The target was an AraC-family transcriptional regulator from Betaproteobacteria, possibly a single domain of it: MFLLLTYTRLGTDDIDKLQRARDLMQSHMDRALTIAYLSAAVGMNECKFKQGFRELFGAPPHRFLQELRMRRAWTLLESGSRVAQAAYAVGYEHPANFSVAFTRYFGRTPKSVR

The starting binder was an antibody Fv with a heavy chain (HC) and a light chain (LC): VH: QVQLQESGPGLVAPSQSLSITCTVSGFSLTSYNVNWVRQPPGKGLEWLGMISGDGSTLYNSALKSRLSISKDNSKSQVFLKMNSLHTDDTARYYCAREKDNALDYWGQGTTVTVSS VL: DIVLTQSPASLSASVGETVTITCRASGNIDGYLAWYQQKQGKSPQLLVYYADELADGVPSRFSGSGSGTQYSLKINSLQPDDFGSYYCQHAFTSTMTFGGGTKLEIK

The predicted pose of the binder on its target:
């Protein structure tokens, strides 16, 4: 019911495009993913993309991508990957920046996951 | 609802230590990071450090040797300690809650003057 | 670390006008930018996070925009209560950094 109310401004074509953007985030999270890139890749202007994404998925694109990256990083660390390997896999060029972001997001350091 | 309030010493002599307590309500310290920010008179905002839900800390690299942040989850208190004070440490000191890479709630701040 | 440069450092405007304040990052921050308002003698208050998401309770006459290294805060139809200082902030790929501030004065 709530999702139906959030779709009043979105057509089925827009929903398909936004789902493709989510899929791009999941498959390419190790790359630089900007709003400009994602919106262009699915054929939406940036304003409509941001609004539609929030309506469809319940979160801004930035928060959604951050969650995907951090969940993936957690899984990699839990399965024994080194901090640098997890950082690169989720799109961080510098492991120190990854460690800061991870600690801010989870409230725990990457080393503490093991 | 969500509130933060700083309590500090007011006036402190140079070379001494500063201790400020941030008391929070409306949220758990185990669920949110708390940051410390200061503002010298007539100047901008300077980040000092952060303590996370599990007690991990990050510090401004320029100040790291003089800073210590700790907390008591059961009392809903966060503590800032700064050693070896200089007159340049005169500022209003704030604690603030972190959410979405931003500081969504701030205390009113407490002014600390470092003067001989 | 990322350095945030705000411009202008100060500006004067009349009630009812529209103003824009800018924040430039020394490197790409991918929209992980926040804006704060600080009235004289008060603590900062969050206006915008993720470059363009309004914080709860912030009037819609405030809007954020930008991508990459260039960001803006726009205030439509200035009200008397809008005057004060404005700061941008970044805290995703670095520890935390603030811009130098912009002072917005009436008249």
């Amino acid at each position: 019911m709530f999702l139906l109310l959030t779709y009043t401004r979105l057509g089925t074509d827009d929903i398909d495009k936004l789902q493709r953007a989510r899929d791009l985030m999941q498959s390419h999270m190790d790359r630089a993913l900007t709003i400009a890139y994602l919106s262009a890749a699915v054929g939406m202007n940036e304003c409509k993309f941001k609004q539609g994404f929030r309506e469809l998925f319940g979160a801004p694109p930035h928060r959604f991508l951050q969650e995907l990256r951090m969940r993936r990083a957690w899984t990699l660390l839990e399965s024994g990957s080194r901090v640098a390997q997890a950082a690169y896999a989720v799109g961080y060029e510098h492991p120190a920046n990854f460690s800061v972001a991870f600690t801010r997001y989870f409230g725990r350091t990457p080393k503490s996951v093991r | 609802q969500v509130q933060l309030q700083e309590s500090g010493p007011g006036l402190v002599a140079p070379s001494q230590s500063l201790s400020i307590t941030c008391t929070v309500s409306g949220f758990s310290l185990t669920s949110y990071n708390v940051n410390w920010v200061r503002q010298p008179p007539g100047k901008g905002l300077e980040w000092l450090g952060m303590i996370s839900g599990d007690g991990s800390t990050l510090y401004n690299s320029a100040l790291k040797s003089r800073l210590s942040i700790s907390k008591d989850n059961s009392k809903s208190q966060v503590f800032l300690k700064m050693n070896s004070l200089h007159t340049d440490d005169t500022a209003r000191y704030y604690c603030a809650r972190e959410k979405d890479n931003a500081l969504d709630y701030w205390g009113q701040g407490t002014t600390v003057t470092v003067s001989s | 670390d990322i350095v945030l440069t705000q411009s202008p450092a100060s500006l004067s405007a009349s009630v009812g006008e529209t103003v824009t304040i800018t924040c430039r990052a020394s490197g790409n921050i991918d929209g992980y930018l926040a804006w704060y308002q600080q009235k004289q003698g008060k603590s900062p208050q969050l206006l915008v996070y993720y470059a363009d998401e309004l914080a709860d309770g912030v009037p819609s006459r405030f809007s954020g925009s930008g991508s990459g290294t260039q960001y803006s805060l726009k205030i439509n139809s200035l009200q008397p209560d809008d005057f004060g200082s404005y700061y941008c902030q970044h805290a995703f790929t670095s520890t935390m950094t603030f811009g130098g501030g912009t002072k917005l004065e009436i008249k």

The site spanned helices and loops rich in basic residues, including Lys50, Arg54, Arg63, Arg104 and Arg108. Initially, HC Glu98 and HC Asp100 formed salt bridges with target Arg104 and Arg63, while LC Asp52 and LC Glu53 paired with target Lys50 and Arg54. LC aromatic residues lay against target Pro60, His62 and Gln66. Numbering is sequential along each chain and follows no antibody scheme. All structures, and all effects on binding, were computed rather than measured.

Trial 1 changed LC Asp30 to Leu and was predicted to bind worse than the starting design. This CDR-L1 position hydrogen-bonded to target His62 through its backbone, a bond that leucine retained, and LC Ala91 gained packing against target Arg104. The contacts did not explain the decline.

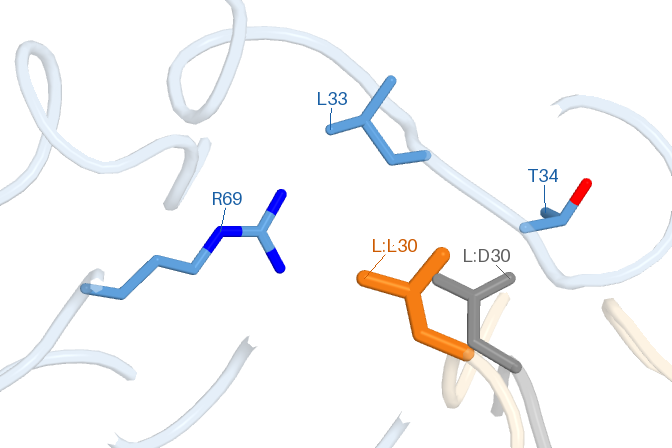
LC Asp30 (gray) to Leu (orange), with target Leu33, Thr34 and Arg69 in blue. The close-ups each come from a single predicted structure, whose polar contacts are dashed; some don't hold up in repeat predictions, and the text doesn't count them.

In trial 2, LC Thr95 to Ile left predicted binding about the same. Either side chain at this CDR-L3 position only grazed target Arg104, so the added hydrophobic surface apparently had little to act on. The starting design remained the running best.

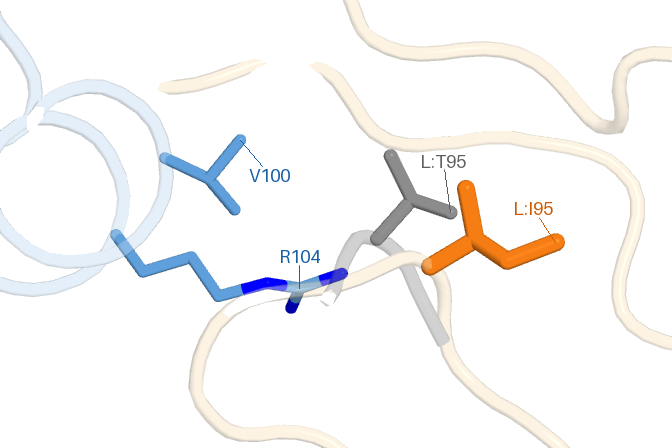
LC Thr95 to Ile, with target Val100 and Arg104.

Trial 3, HC Asp100 to Phe, was predicted to bind far worse. The CDR-H3 salt bridge to target Arg63 gave way to a marginal contact, and HC Asp54 lost its backbone hydrogen bond with target Gly107. Aromatic rings can stack against arginine, but this one seemed no substitute for the carboxylate.

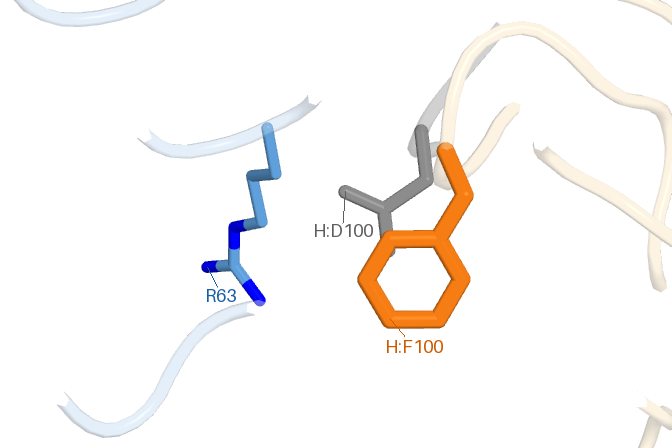
HC Asp100 to Phe, with target Arg63.

Trial 4 combined HC Ser56 to Ala with LC Gly31 to Leu, and the pair was predicted to bind worse. In CDR-H2, alanine kept serine's faint contacts with target Thr103 and Gly107 but lost those with Arg108 and Thr109. In CDR-L1, leucine packed against target His62, which glycine had scarcely reached. This trial alone could not separate the two effects.

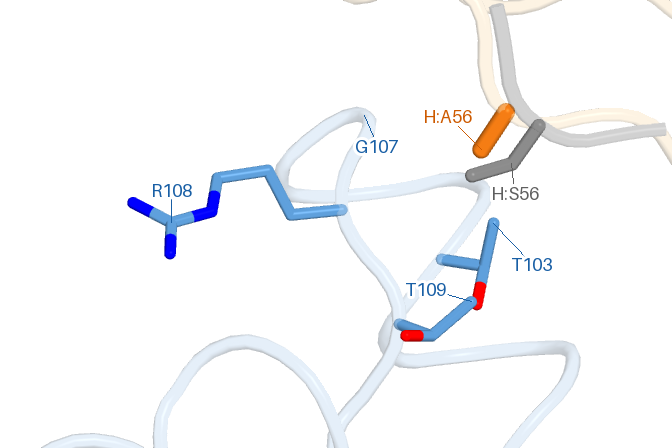
HC Ser56 to Ala, with target Thr103, Gly107, Arg108 and Thr109.

With LC Tyr49 to Asp and LC Thr93 to Leu, trial 5 was predicted to bind far worse. The framework tyrosine had only brushed target Arg63, as the CDR-L3 threonine had target Asn97. The variant could not be placed reliably on the target, and those slight contacts did not explain why.

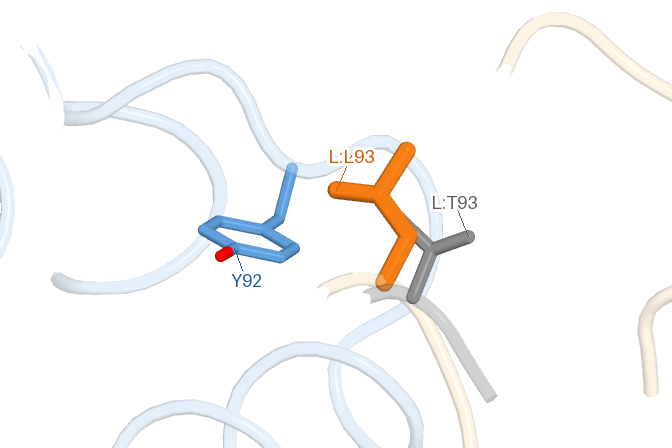
LC Thr93 to Leu, with target Tyr92.

Trial 6 changed HC Asn33 to Ile and LC Tyr32 to Asn; predicted binding was far worse, with no dependable model of the complex. The CDR-H1 asparagine had hydrogen-bonded to the backbone of target Arg104, and the CDR-L1 tyrosine had packed against target His62 and bonded to its backbone. Isoleucine lacks a polar side chain and asparagine lacks a ring, so either change could have been responsible.

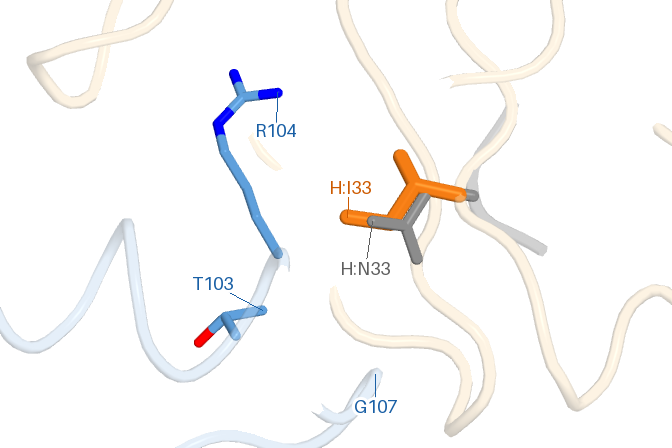
HC Asn33 to Ile, with target Thr103, Arg104 and Gly107.

In trial 7, LC Gly31 to Leu alone was predicted to bind worse. Leucine again lay against target His62, but LC Asp30 lost its hydrogen bond to that residue, LC Tyr32 lost its packing there, and LC Tyr50 no longer packed against target Pro60. The added bulk probably disturbed its neighbours, which could also account for trial 4.

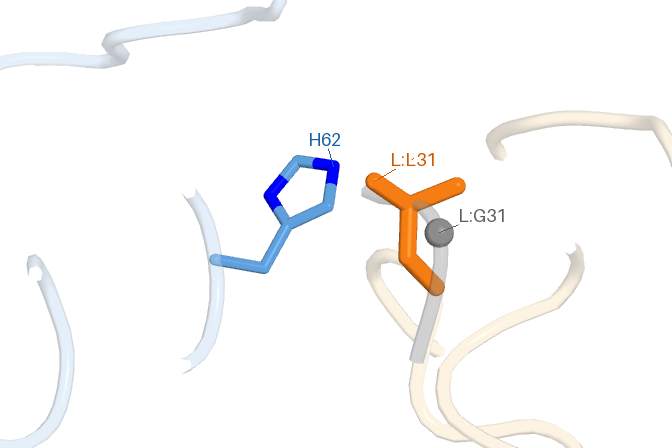
LC Gly31 to Leu, with target His62.

Trial 8 changed HC Glu98 to Gln and was predicted to bind far worse. The CDR-H3 glutamate had formed a salt bridge with target Arg104, whereas the variant's contacts could not be assigned with confidence. Because glutamine has nearly the same shape but is neutral, the lost charge was the likely cause.

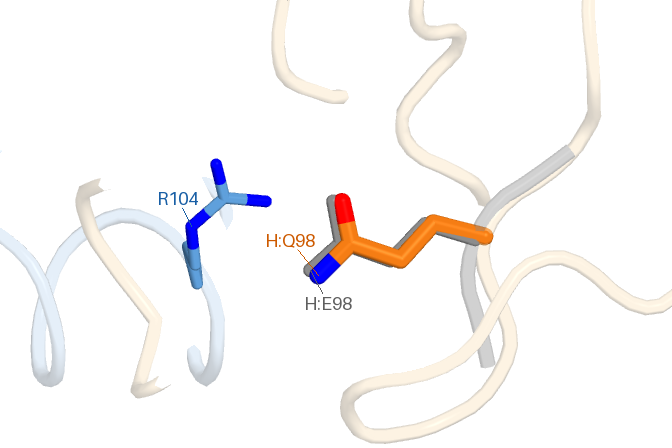
HC Glu98 to Gln, laid onto the earlier design's pose, with target Arg104.

Trial 9 combined LC Tyr50 to Phe with LC Phe92 to Tyr and was predicted to bind better. In CDR-L2, phenylalanine preserved the packing against target Pro60, His62 and Arg63. In CDR-L3, tyrosine stayed against target Gln66, added packing with target Tyr92, and hydrogen-bonded to target Arg69 and Tyr92. HC Asn35 also gained a hydrogen bond to target Arg104. The new hydroxyl was a plausible contributor, although neither change was tested alone. Both were carried forward in the running best.

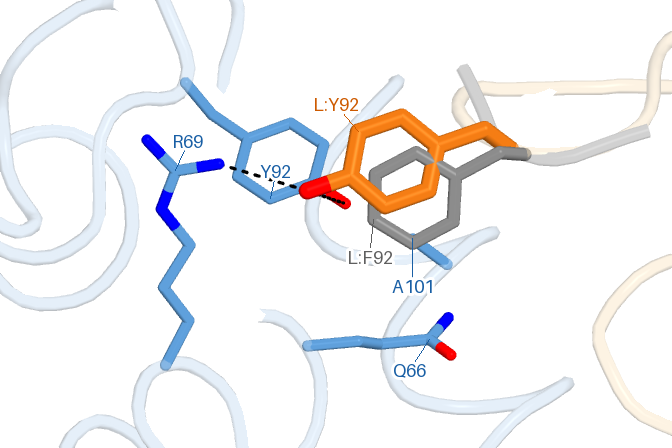
LC Phe92 to Tyr, with target Gln66, Arg69, Tyr92 and Ala101.

Trial 10, LC Tyr92 to Asp, was predicted to bind worse than this new running best. The ring's packing and both hydrogen bonds were replaced by glancing contacts with target Gln66, Tyr92, Asn97, Val100 and Ala101. Aspartate was presumably too short to fill the space or pair with target Arg69.

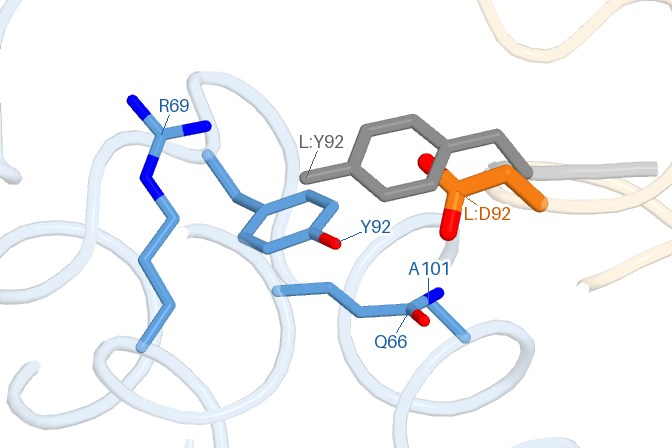
LC Tyr92 to Asp, with target Gln66, Arg69, Tyr92 and Ala101.

Trial 11 changed HC Ser52 to Arg and returned LC Tyr92 to Phe, giving far worse predicted binding and an uncertain placement. The small CDR-H2 serine had sat against target Gly107 and bonded to its backbone. Arginine may have been too bulky there, or been repelled by target Arg108, while phenylalanine lacked tyrosine's hydrogen-bonding hydroxyl. Their separate effects were unresolved.

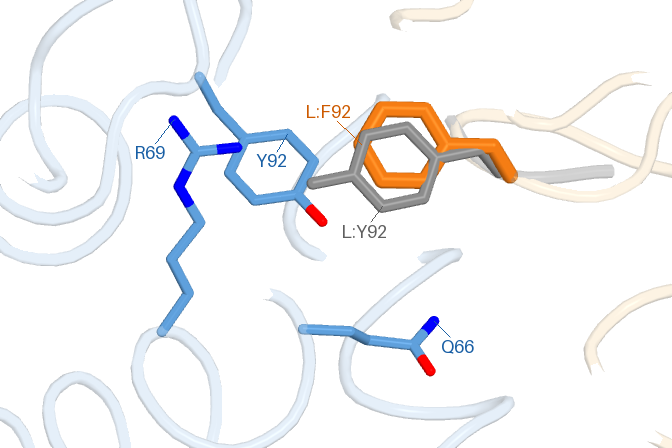
LC Tyr92 to Phe, with target Gln66, Arg69 and Tyr92.

In trial 12, LC Tyr32 to Arg with LC Asp52 to Thr was predicted to bind far worse. The tyrosine had engaged target His62 and Gln66, and the aspartate had paired with target Lys50. No trustworthy complex emerged, but losing a ring and making the binder more positive against a basic site may both have contributed.

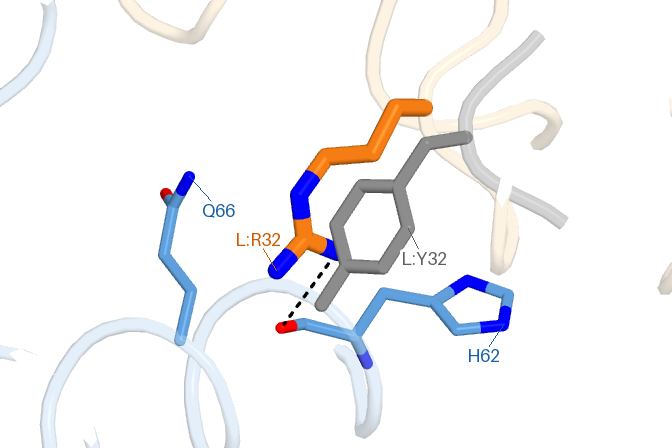
LC Tyr32 to Arg, with target His62 and Gln66.

For trial 13, HC Asp100 to Asn, the prediction was far worse binding. Asparagine matched aspartate in size, yet the salt bridge to target Arg63 dwindled to a faint contact. Together with trial 3, this pointed to a need for negative charge here.

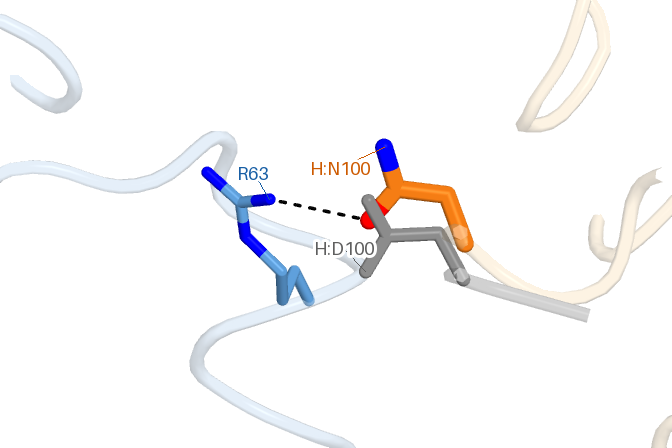
HC Asp100 to Asn, with target Arg63.

Trial 14 paired HC Leu58 to Ile with LC Tyr92 to His and was predicted to bind about as well as the running best. The CDR-H2 position exchanged packing against target Val100 for a slight contact with Thr103. Histidine kept the hydrogen bond and packing with target Tyr92 and reached Ala101, but gave up Gln66 and Arg69. Elsewhere, LC Tyr49 gained a hydrogen bond to target Arg63, HC Asn35 lost its bond to target Arg104, and LC Tyr32 lost its bond to target His62 and its packing with Gln66. Gains and losses may have cancelled, and neither change was kept.

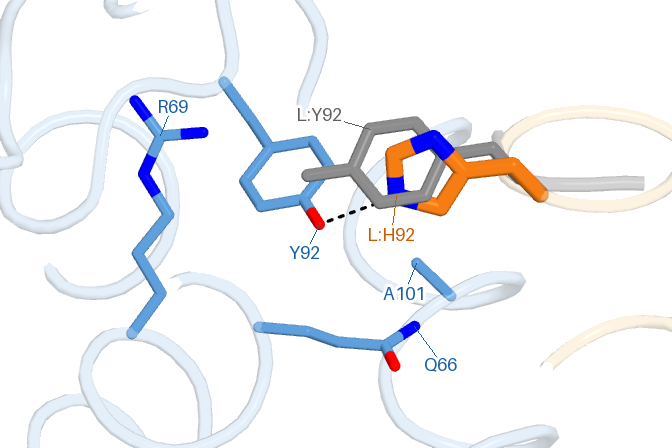
LC Tyr92 to His, with target Gln66, Arg69, Tyr92 and Ala101.

Trial 15 changed HC Asp100 to Thr and LC Asp30 to Arg. It was predicted to bind far worse, and its modelled position was unreliable. Threonine could not supply the salt bridge to target Arg63, in line with the other replacements there. The effect of arginine, at a position whose backbone had bonded to target His62, was not isolated.

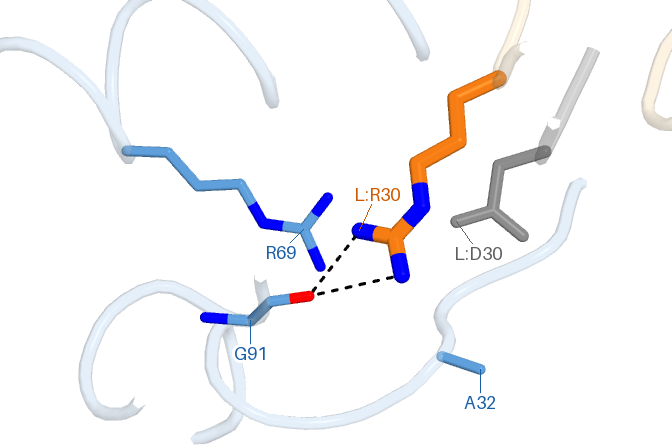
LC Asp30 to Arg, with target Ala32, Arg69 and Gly91.

In trial 16, LC Asp52 to Trp left predicted binding essentially unchanged and was not retained. This CDR-L2 position lost its salt bridge to target Lys50 but still packed against it. Contact between the broad indole ring and the lysine may have compensated, or the bridge may have contributed little.

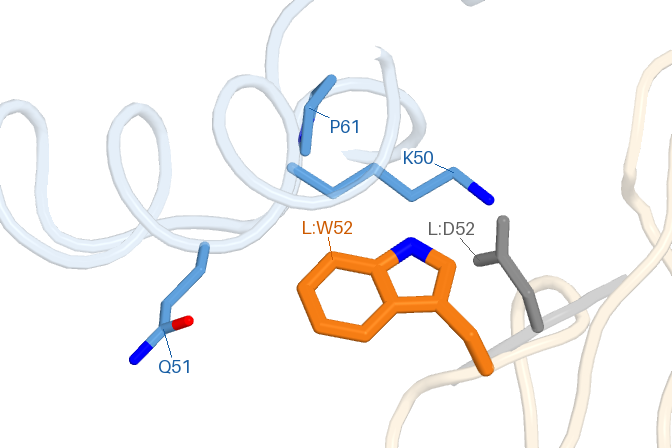
LC Asp52 to Trp, with target Lys50, Gln51 and Pro61.

Trial 17, HC Asp54 to Glu, was predicted to bind better and became the running best. The CDR-H2 aspartate had rested against target Gly107 and Arg108 without forming an ion pair. Glutamate gave up the Gly107 packing, stayed against Arg108 and formed a salt bridge with it, probably because the extra methylene brought the carboxylate within reach.

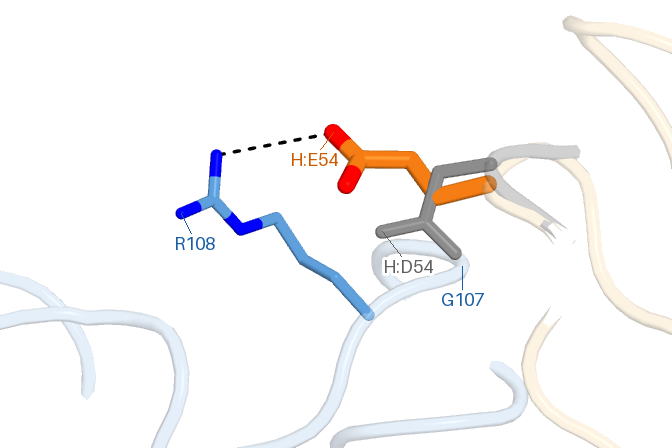
HC Asp54 to Glu, with target Gly107 and Arg108.

The best design overall carried HC Asp54 to Glu, LC Tyr50 to Phe and LC Phe92 to Tyr: VH: QVQLQESGPGLVAPSQSLSITCTVSGFSLTSYNVNWVRQPPGKGLEWLGMISGEGSTLYNSALKSRLSISKDNSKSQVFLKMNSLHTDDTARYYCAREKDNALDYWGQGTTVTVSS VL: DIVLTQSPASLSASVGETVTITCRASGNIDGYLAWYQQKQGKSPQLLVYFADELADGVPSRFSGSGSGTQYSLKINSLQPDDFGSYYCQHAYTSTMTFGGGTKLEIK

It was predicted to bind far better than the start, with a confidently modelled interface. The LC Tyr92 contacts from trial 9 were not among its main interactions, however, so their role remained tentative.

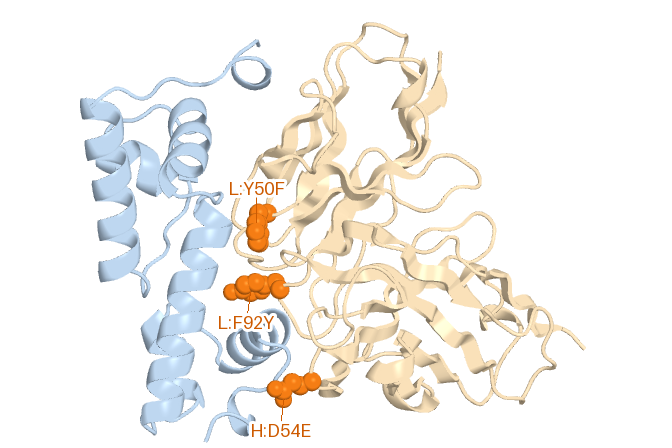
The final complex, with the target in pale blue, the binder in pale orange and side chains that differ from the start as orange spheres.

Overall, the predictions favored acidic side chains that reached the target's arginines: HC Glu98 for Arg104, HC Asp100 for Arg63 and the longer HC Glu54 for Arg108. LC Glu53 paired with target Arg54 but was never varied, while tryptophan could replace the acid at LC 52. The favored designs had aromatic residues at LC 32 and LC 50 around target His62, a ring capable of hydrogen bonding at LC 92, and small polar residues at HC 33 and HC 52 facing the target backbone, although that evidence came mostly from paired changes. The predictions argued against neutralizing HC 98 or HC 100, even with an amide of matching size, and against leucine at LC 30 or LC 31 or aspartate at LC 92. Every variant that added an arginine, always alongside another change, was predicted to bind this basic site far worse.